The target was the sporulation initiation factor Spo0A C-terminal domain-containing protein from Clostridia.

Target sequence: MPKGILGKRRVLEMNEKLMAEDVLRPYGITLYYKGCEYLRDAIVLHWHRPDLKPGQLLQYVADRKGVKKSGVLSAISTISSVAWKVNGIGGEKPMSIMKFVCRILEEADRNRE

Starting minibinder sequence: SAIEKAKETMEAIRRGESAKTIVRLLKEFDAELESASGLSEEEKDILEAMIFHIFVMVILYIPKNRMAANN

Predicted structure:
């Protein structure tokens, strides 16, 4: 598996990671949380491989990080559960990943008016 | 089923459906997950992976106006 060539490719990878971190910041997802790194890398991978089938994205992230899929999910769940505490996105209690995603969308829909 | 609803949700996000439509589908998916019984370990694994994938897709398909304008 080619790793790519030093120099120009590394600069491009750095820029994409920084862009992905900027996408996550408005949701309160920052590198303070382990899950931010996983989401960041998933975003970059999705940009390059939007054709991935269900399940492949999580598997690729876990493989690249040398961790189990359950570890990635746990880190994401941690972000979802603390969002209400730190950034005011959620309610007064911890949220599941699904509830967090719904809340983000509901906020976006409400602001269209 | 939960898997079919997750696929429907992912397809809707890919098509650029409205946020209202995607929220409805996500709530239906969540309801399917809560009512599901007898799921195999394989089914649980794929559902968890689909949830992760949907999370990434939502983040990418709701640009700068997803949060309150008062940011």

All structures and binding outcomes here were predicted by computation, and none was measured.

## Trial 1: position 50

Replacing binder Met50 with Gln, in helix 3, produced tighter predicted binding. Both side chains lay against Pro54 in a target loop. Nearby, binder Ala49 also reached Pro54, and binder Phe52 and Ile59 gained target Val61 and Ile104, respectively, although binder Leu26 lost target Met98. The benefit may have come from this resettling of the helix. The variant became the parent, the best design so far and the basis for further replacements.

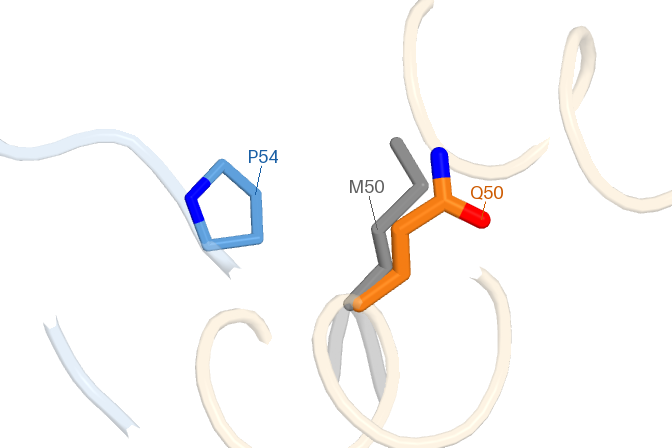
Binder Met50 to Gln beside target Pro54, with the old side chain gray, the new one orange and target residues blue. These views use one predicted model apiece and draw its polar contacts as dashes; the text follows the consensus of the predictions, so the two can differ.

## Trial 2: position 55

For binder Phe55 to Met, predicted binding went down. Phe55, in helix 3, occupied a hydrophobic pocket formed by target Ile29, Leu39, Ile76, Ile97, Phe100 and Val101. Met kept most of these neighbors but lost Ile29, and the recently gained contacts with target Val61 and Ile104 disappeared. A slender, flexible chain may have filled the pocket less well than the ring. Phe55 was retained.

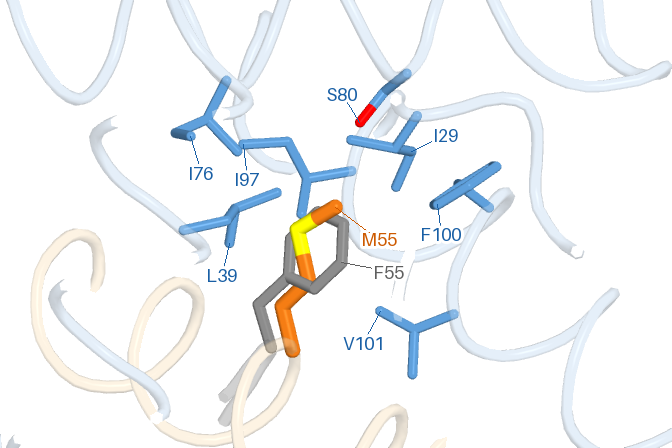
Binder Phe55 to Met among target Ile29, Leu39, Ile76, Ile97, Phe100 and Val101.

## Trial 3: position 60

The outcome of binder Leu60 to Val was a predicted gain in binding. The smaller helix 3 side chain still touched target Ile43, His46 and Trp47, while binder Ile54 gained target Met98 and binder Phe55 gained target Ile104. Less bulk here plausibly let the helix seat more closely. Val60 was carried forward.

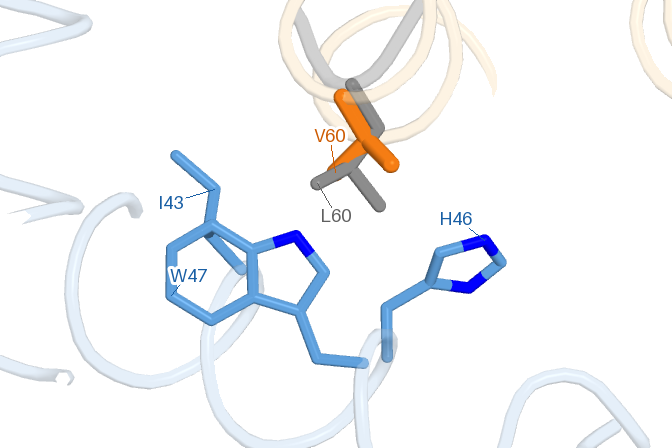
Binder Leu60 to Val against target Ile43, His46 and Trp47.

## Trial 4: position 49

Binder Ala49 to Arg produced far weaker predicted binding. Ala49, in helix 3, had rested against target Pro54, whereas the Arg variant could not be placed reliably on the target. A long, charged side chain probably had too little room beside this loop. The parent was kept.

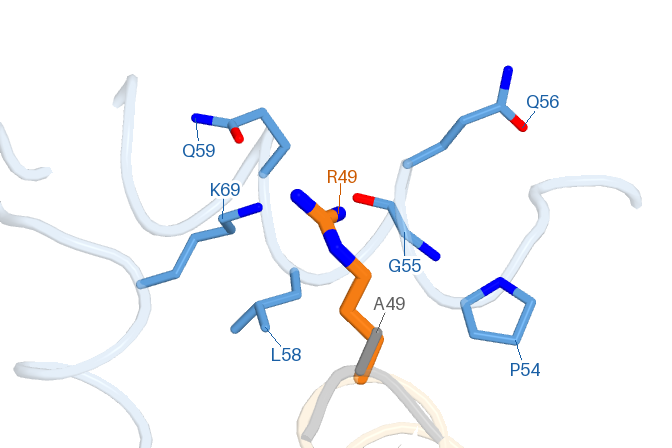
Binder Ala49 to Arg, with the variant laid onto the parent's pose near target Pro54, Gly55, Gln56 and Leu58.

## Trial 5: position 69

With binder Ala69 to Gly, predicted binding stayed about level. Ala69, at the end of helix 3, only grazed target Arg112, and Gly made no lasting contact. The methyl group apparently contributed little, and the replacement was not adopted.

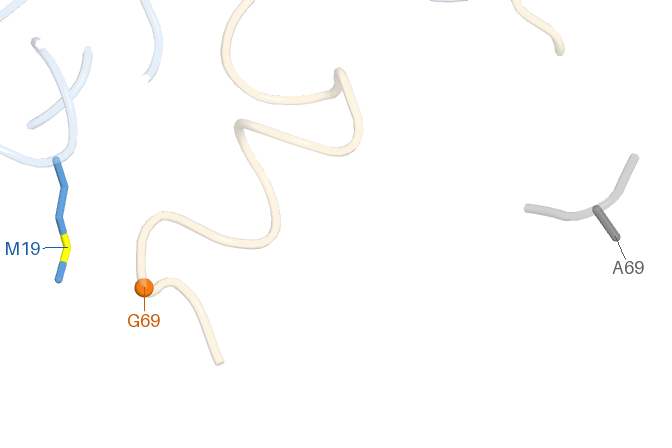
Binder Ala69 to Gly near target Met19, with the parent laid onto the variant's pose.

## Trial 6: positions 50, 52 and 55

The outcome of binder Gln50 to Glu, Phe52 to Thr and Phe55 to Trp was a large predicted loss of binding. In the parent, Gln50 touched target Pro54, Phe52 lay among target Ala42, Leu57, Leu58, Val61, Val72 and Ile76, and Phe55 filled the adjoining pocket. No dependable binding arrangement emerged for the variant. A new charge, a small polar residue at a hydrophobic site and a larger ring could each have contributed, but their effects were not separable. All three were discarded.

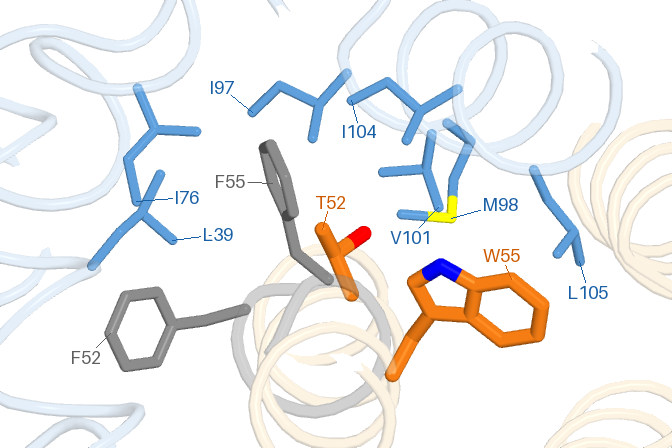
Binder Phe52 to Thr and Phe55 to Trp, laid onto the parent's pose near target Leu39, Ile76, Ile97 and Val101.

## Trial 7: position 52

Binder Phe52 to Val produced much weaker predicted binding. Val kept target Leu58 and Ile76 and added Leu73, but no longer reached Ala42, Leu57, Val61 or Val72. In helix 2, binder Asp30 also lost its salt bridge to target Lys99. Val, short and branched next to the backbone, may have underfilled the site and suited the helix poorly. Phe52 stayed in the parent.

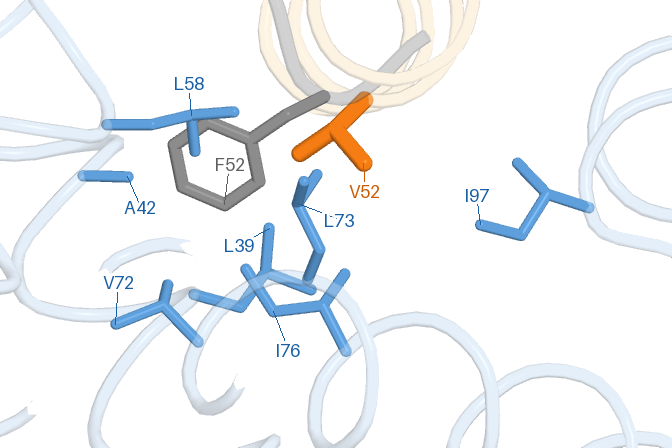
Binder Phe52 to Val among target Ala42, Leu58, Val72, Leu73 and Ile76.

## Trial 8: position 63

For binder Pro63 to Ile, predicted binding went up. Pro63, late in helix 3, had no persistent target contact, whereas Ile met target Met19, Ala20, Val23 and Trp47. Binder Met57, Ile62 and Lys64 gained target His46, Ile104 and Trp47, respectively, although binder Phe55 and Ile59 lost some neighbors. Ile probably helped by covering an unused hydrophobic patch and by restoring the backbone hydrogen bond that proline cannot donate. It was carried forward.

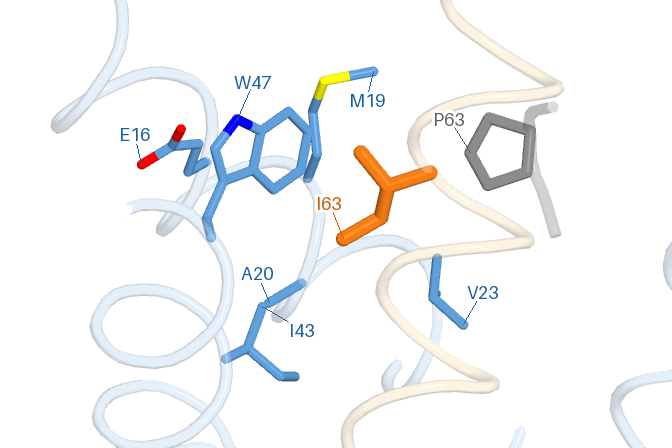
Binder Pro63 to Ile beside target Met19, Ala20, Val23 and Trp47.

## Trial 9: positions 26, 30 and 63

The outcome of binder Leu26 to Phe, Asp30 to Glu and Ile63 to Ala was a steep drop in predicted binding. In helix 2, Phe26 added target Met98 and Leu105 to the existing Val101 and Cys102 contacts, and Glu30 preserved the salt bridge to target Lys99. Ala63 gave up target Ala20 and Val23. Binder Tyr61 and Ile62 both lost target Leu105, and binder Lys20 lost its salt bridge to target Asp109. Crowding at position 26 and reduced coverage at 63 were both plausible causes, and neither was isolated. The parent was unchanged.

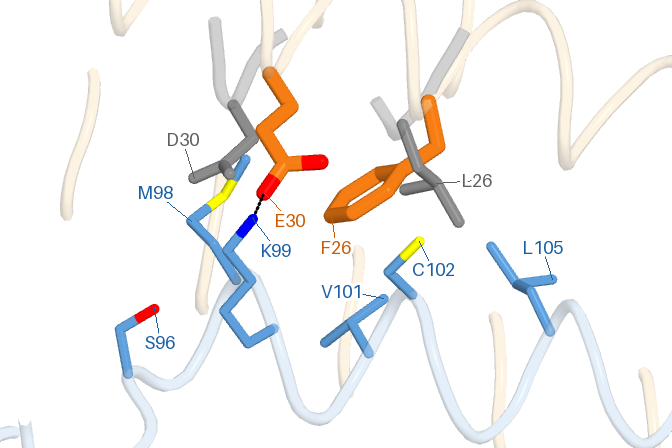
Binder Leu26 to Phe and Asp30 to Glu facing target Met98, Lys99, Val101, Cys102 and Leu105.

## Trial 10: position 41

Binder Glu41 to Gln produced essentially unaltered predicted binding. Neither residue, early in helix 3, engaged the target consistently, so removing the charge probably mattered little. Glu41 was kept.

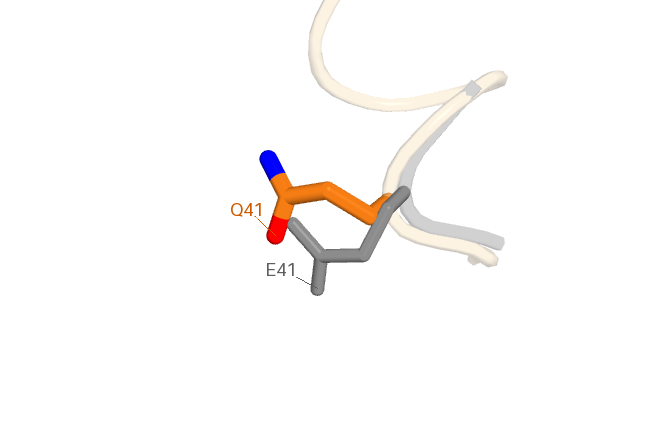
Binder Glu41 to Gln, with no target residue near enough to draw.

## Trial 11: positions 34, 61 and 62

With binder Glu34 to Ser, Tyr61 to Trp and Ile62 to Pro, predicted binding fell sharply. Ser34, in helix 2, lost the salt bridge to target Lys99, while Trp61 touched target Leu105 as Tyr had. Ile62 had contacted target Val23, Ile104, Leu105 and Ala108, of which Pro retained only Ile104. Proline may have distorted helix 3, but the lost charge pair or the larger ring could also have contributed. None was carried forward.

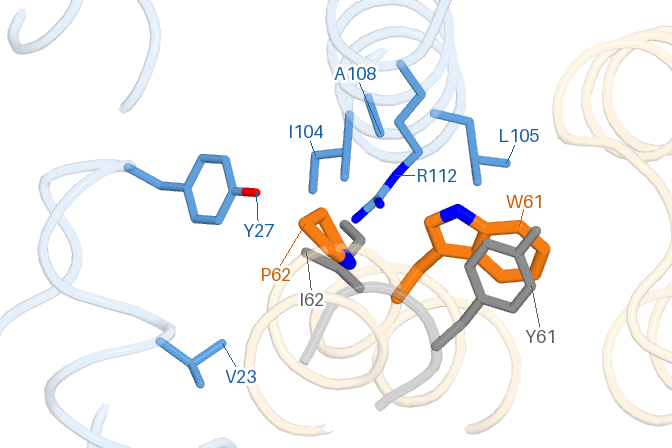
Binder Tyr61 to Trp and Ile62 to Pro near target Val23, Ile104, Leu105 and Ala108.

## Trial 12: position 4

The outcome of binder Glu4 to Ala was no real change in predicted binding. This helix 1 position lay away from the target in both designs. A distant contact between binder Asn65 and target Arg112 disappeared without evident cost. The parent was retained.

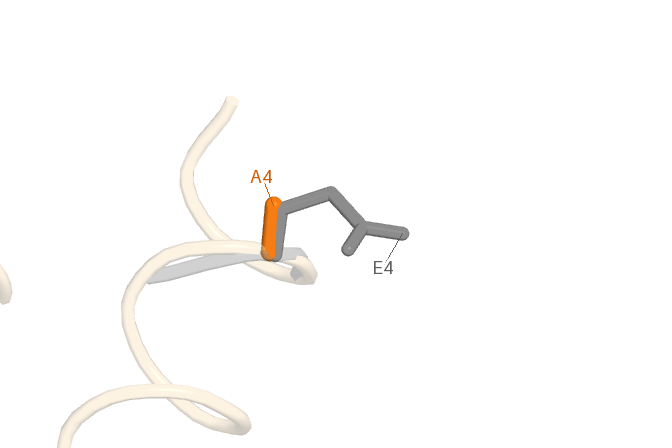
Binder Glu4 to Ala, with no target residue within drawing range.

## Trial 13: position 20

Binder Lys20 to Glu left predicted binding about the same. Lys20, in helix 2, had formed a salt bridge with target Asp109, whereas Glu made no stable contact. The pair was probably worth little, as is common for charges exposed to water. Lys20 was kept.

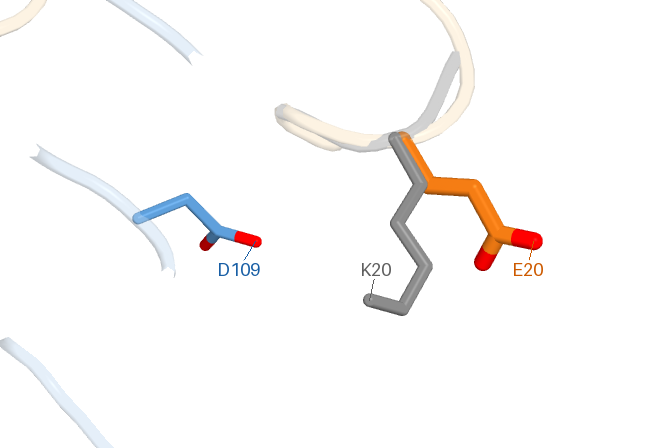
Binder Lys20 to Glu near target Asp109.

## Trial 14: positions 23, 52 and 60

For binder Val23 to Ile, Phe52 to Leu and Val60 to Ala, predicted binding rose. Ile23, in helix 2, kept target Leu105 and Glu106. Leu52 held target Leu58 and Ile76 and gained Leu73, while losing Ala42, Leu57 and Val72. Ala60 retained target Trp47 but not Ile43 or His46. Binder Leu26 regained target Met98, and binder Phe55 exchanged target Ile76 for Ile79.

Leu52 touched the same residues as Val had in trial 7, so contacts alone did not explain the difference. Leu's greater length and better fit to a helix may have mattered, as may the reduced bulk at position 60. No single replacement could be credited, and all three entered the parent.

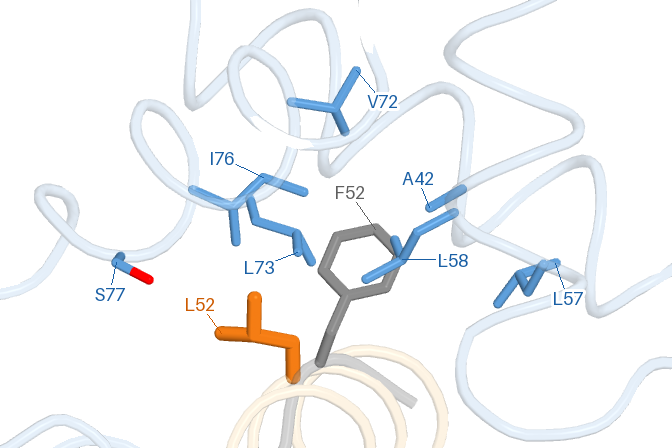
Binder Phe52 to Leu among target Ala42, Leu57, Leu58, Val72, Leu73 and Ile76.

## Trial 15: position 57

The outcome of binder Met57 to Arg was little change in predicted binding. Both helix 3 side chains lay against target His46. The hydrocarbon stem of Arg may have stood in for Met while its charge remained in solvent. Met57 was retained.

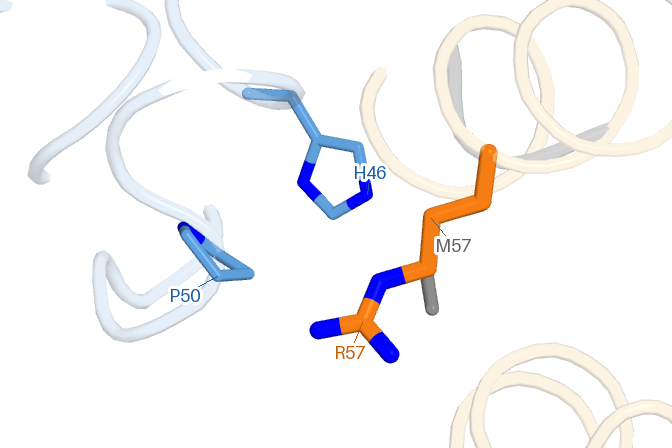
Binder Met57 to Arg near target His46 and Pro50.

## Trial 16: position 26

Binder Leu26 to Met produced weaker predicted binding. Both residues touched target Met98, Val101 and Cys102. Elsewhere, binder Ala60 lost target Trp47, while other contacts formed, including binder Lys27 with target Cys102. These changes did not clearly explain the decline, although Leu's compact shape may have fitted better. Leu26 was kept.

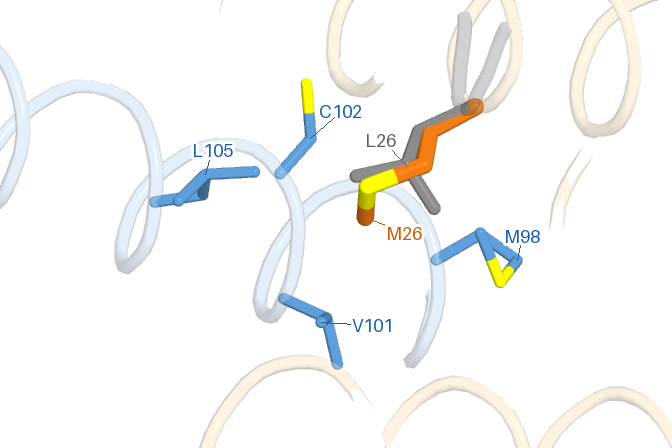
Binder Leu26 to Met against target Met98, Val101, Cys102 and Leu105.

## Trial 17: positions 23, 48 and 55

With binder Ile23 to Lys, Glu48 to Leu and Phe55 to Leu, predicted binding held roughly steady. Lys23 still touched target Leu105 and formed salt bridges with target Glu106 and Asp109. Position 48, in helix 3, only brushed the target near Ser77 with either side chain. Leu55 kept target Leu39, Ile79 and Val101 but lost Ile97, Phe100 and Ile104. The new charge pairs may have offset a less filled pocket, or Leu may simply have been tolerated. The set was not adopted.

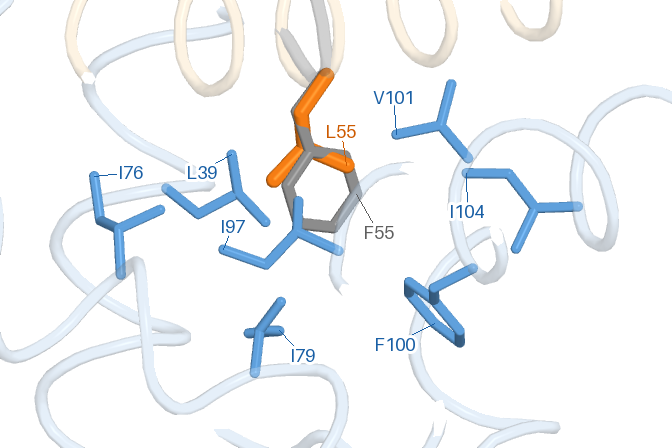
Binder Phe55 to Leu among target Leu39, Ile79, Ile97, Phe100, Val101 and Ile104.

## Trial 18: position 62

The outcome of binder Ile62 to Val was no appreciable change in predicted binding. Val kept target Val23 and Ala108 but lost Ile104 and Leu105, while binder Phe55 regained target Ile76. A slightly smaller hydrophobic residue appeared sufficient here. The parent was kept.

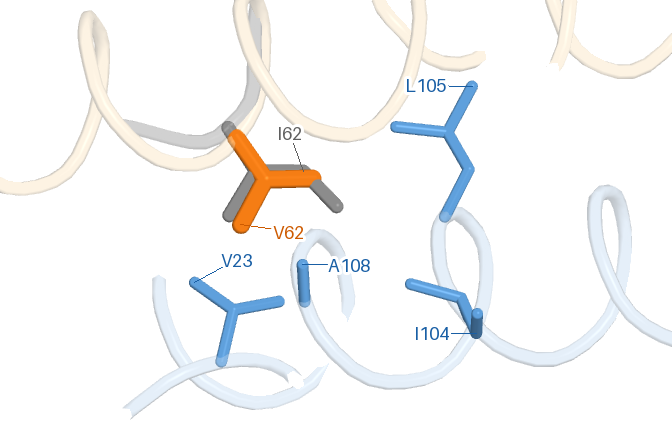
Binder Ile62 to Val beside target Val23, Ile104, Leu105 and Ala108.

## Final design and target preferences

The best design came from trial 14 and differed from the start by Val23 to Ile, Met50 to Gln, Phe52 to Leu, Leu60 to Ala and Pro63 to Ile. It was predicted to bind far better than the starting design, with a confidently modelled interface.

Final sequence: SAIEKAKETMEAIRRGESAKTIIRLLKEFDAELESASGLSEEEKDILEAQILHIFVMVIAYIIKNRMAANN

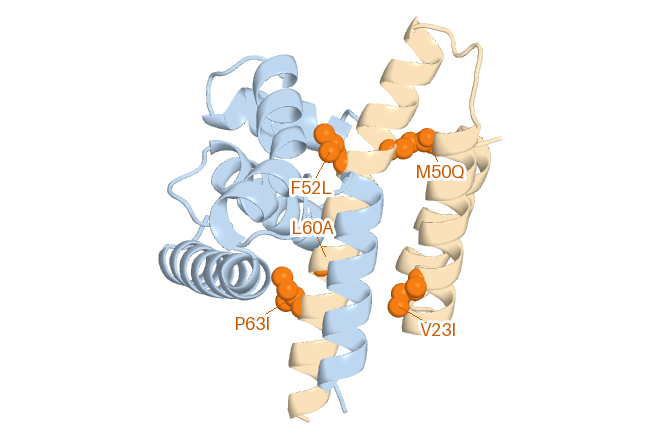
The final complex, with the target pale blue, the binder pale orange and side chains that differ from the start as orange spheres.

The predictions favored a continuous hydrophobic face on binder helix 3, carried by positions 52, 55, 56, 59, 62 and 63. Position 52 suited Phe or, alongside other replacements, Leu, against target Leu58 and Ile76. Position 55 favored Phe over Met in the pocket around target Leu39 and Val101, with Leu tolerated in one combination. Ile63 covered the patch at target Met19 and Trp47, and position 62 accepted Ile or Val. Small residues were favored at 49 and 60, and Gln at 50 beside target Pro54.

On binder helix 2, the predictions favored Leu26 against target Val101 and Cys102. The best design also paired binder Lys27 with target Glu106, and binder Asp30 and Glu34 with target Lys99, although these pairs were not tested individually. Replacements at binder positions 4, 20, 41, 57 and 69 made little difference. The predictions argued against Arg at 49, Val at 52, Met at 26 or 55, and proline in the contacting stretch of helix 3.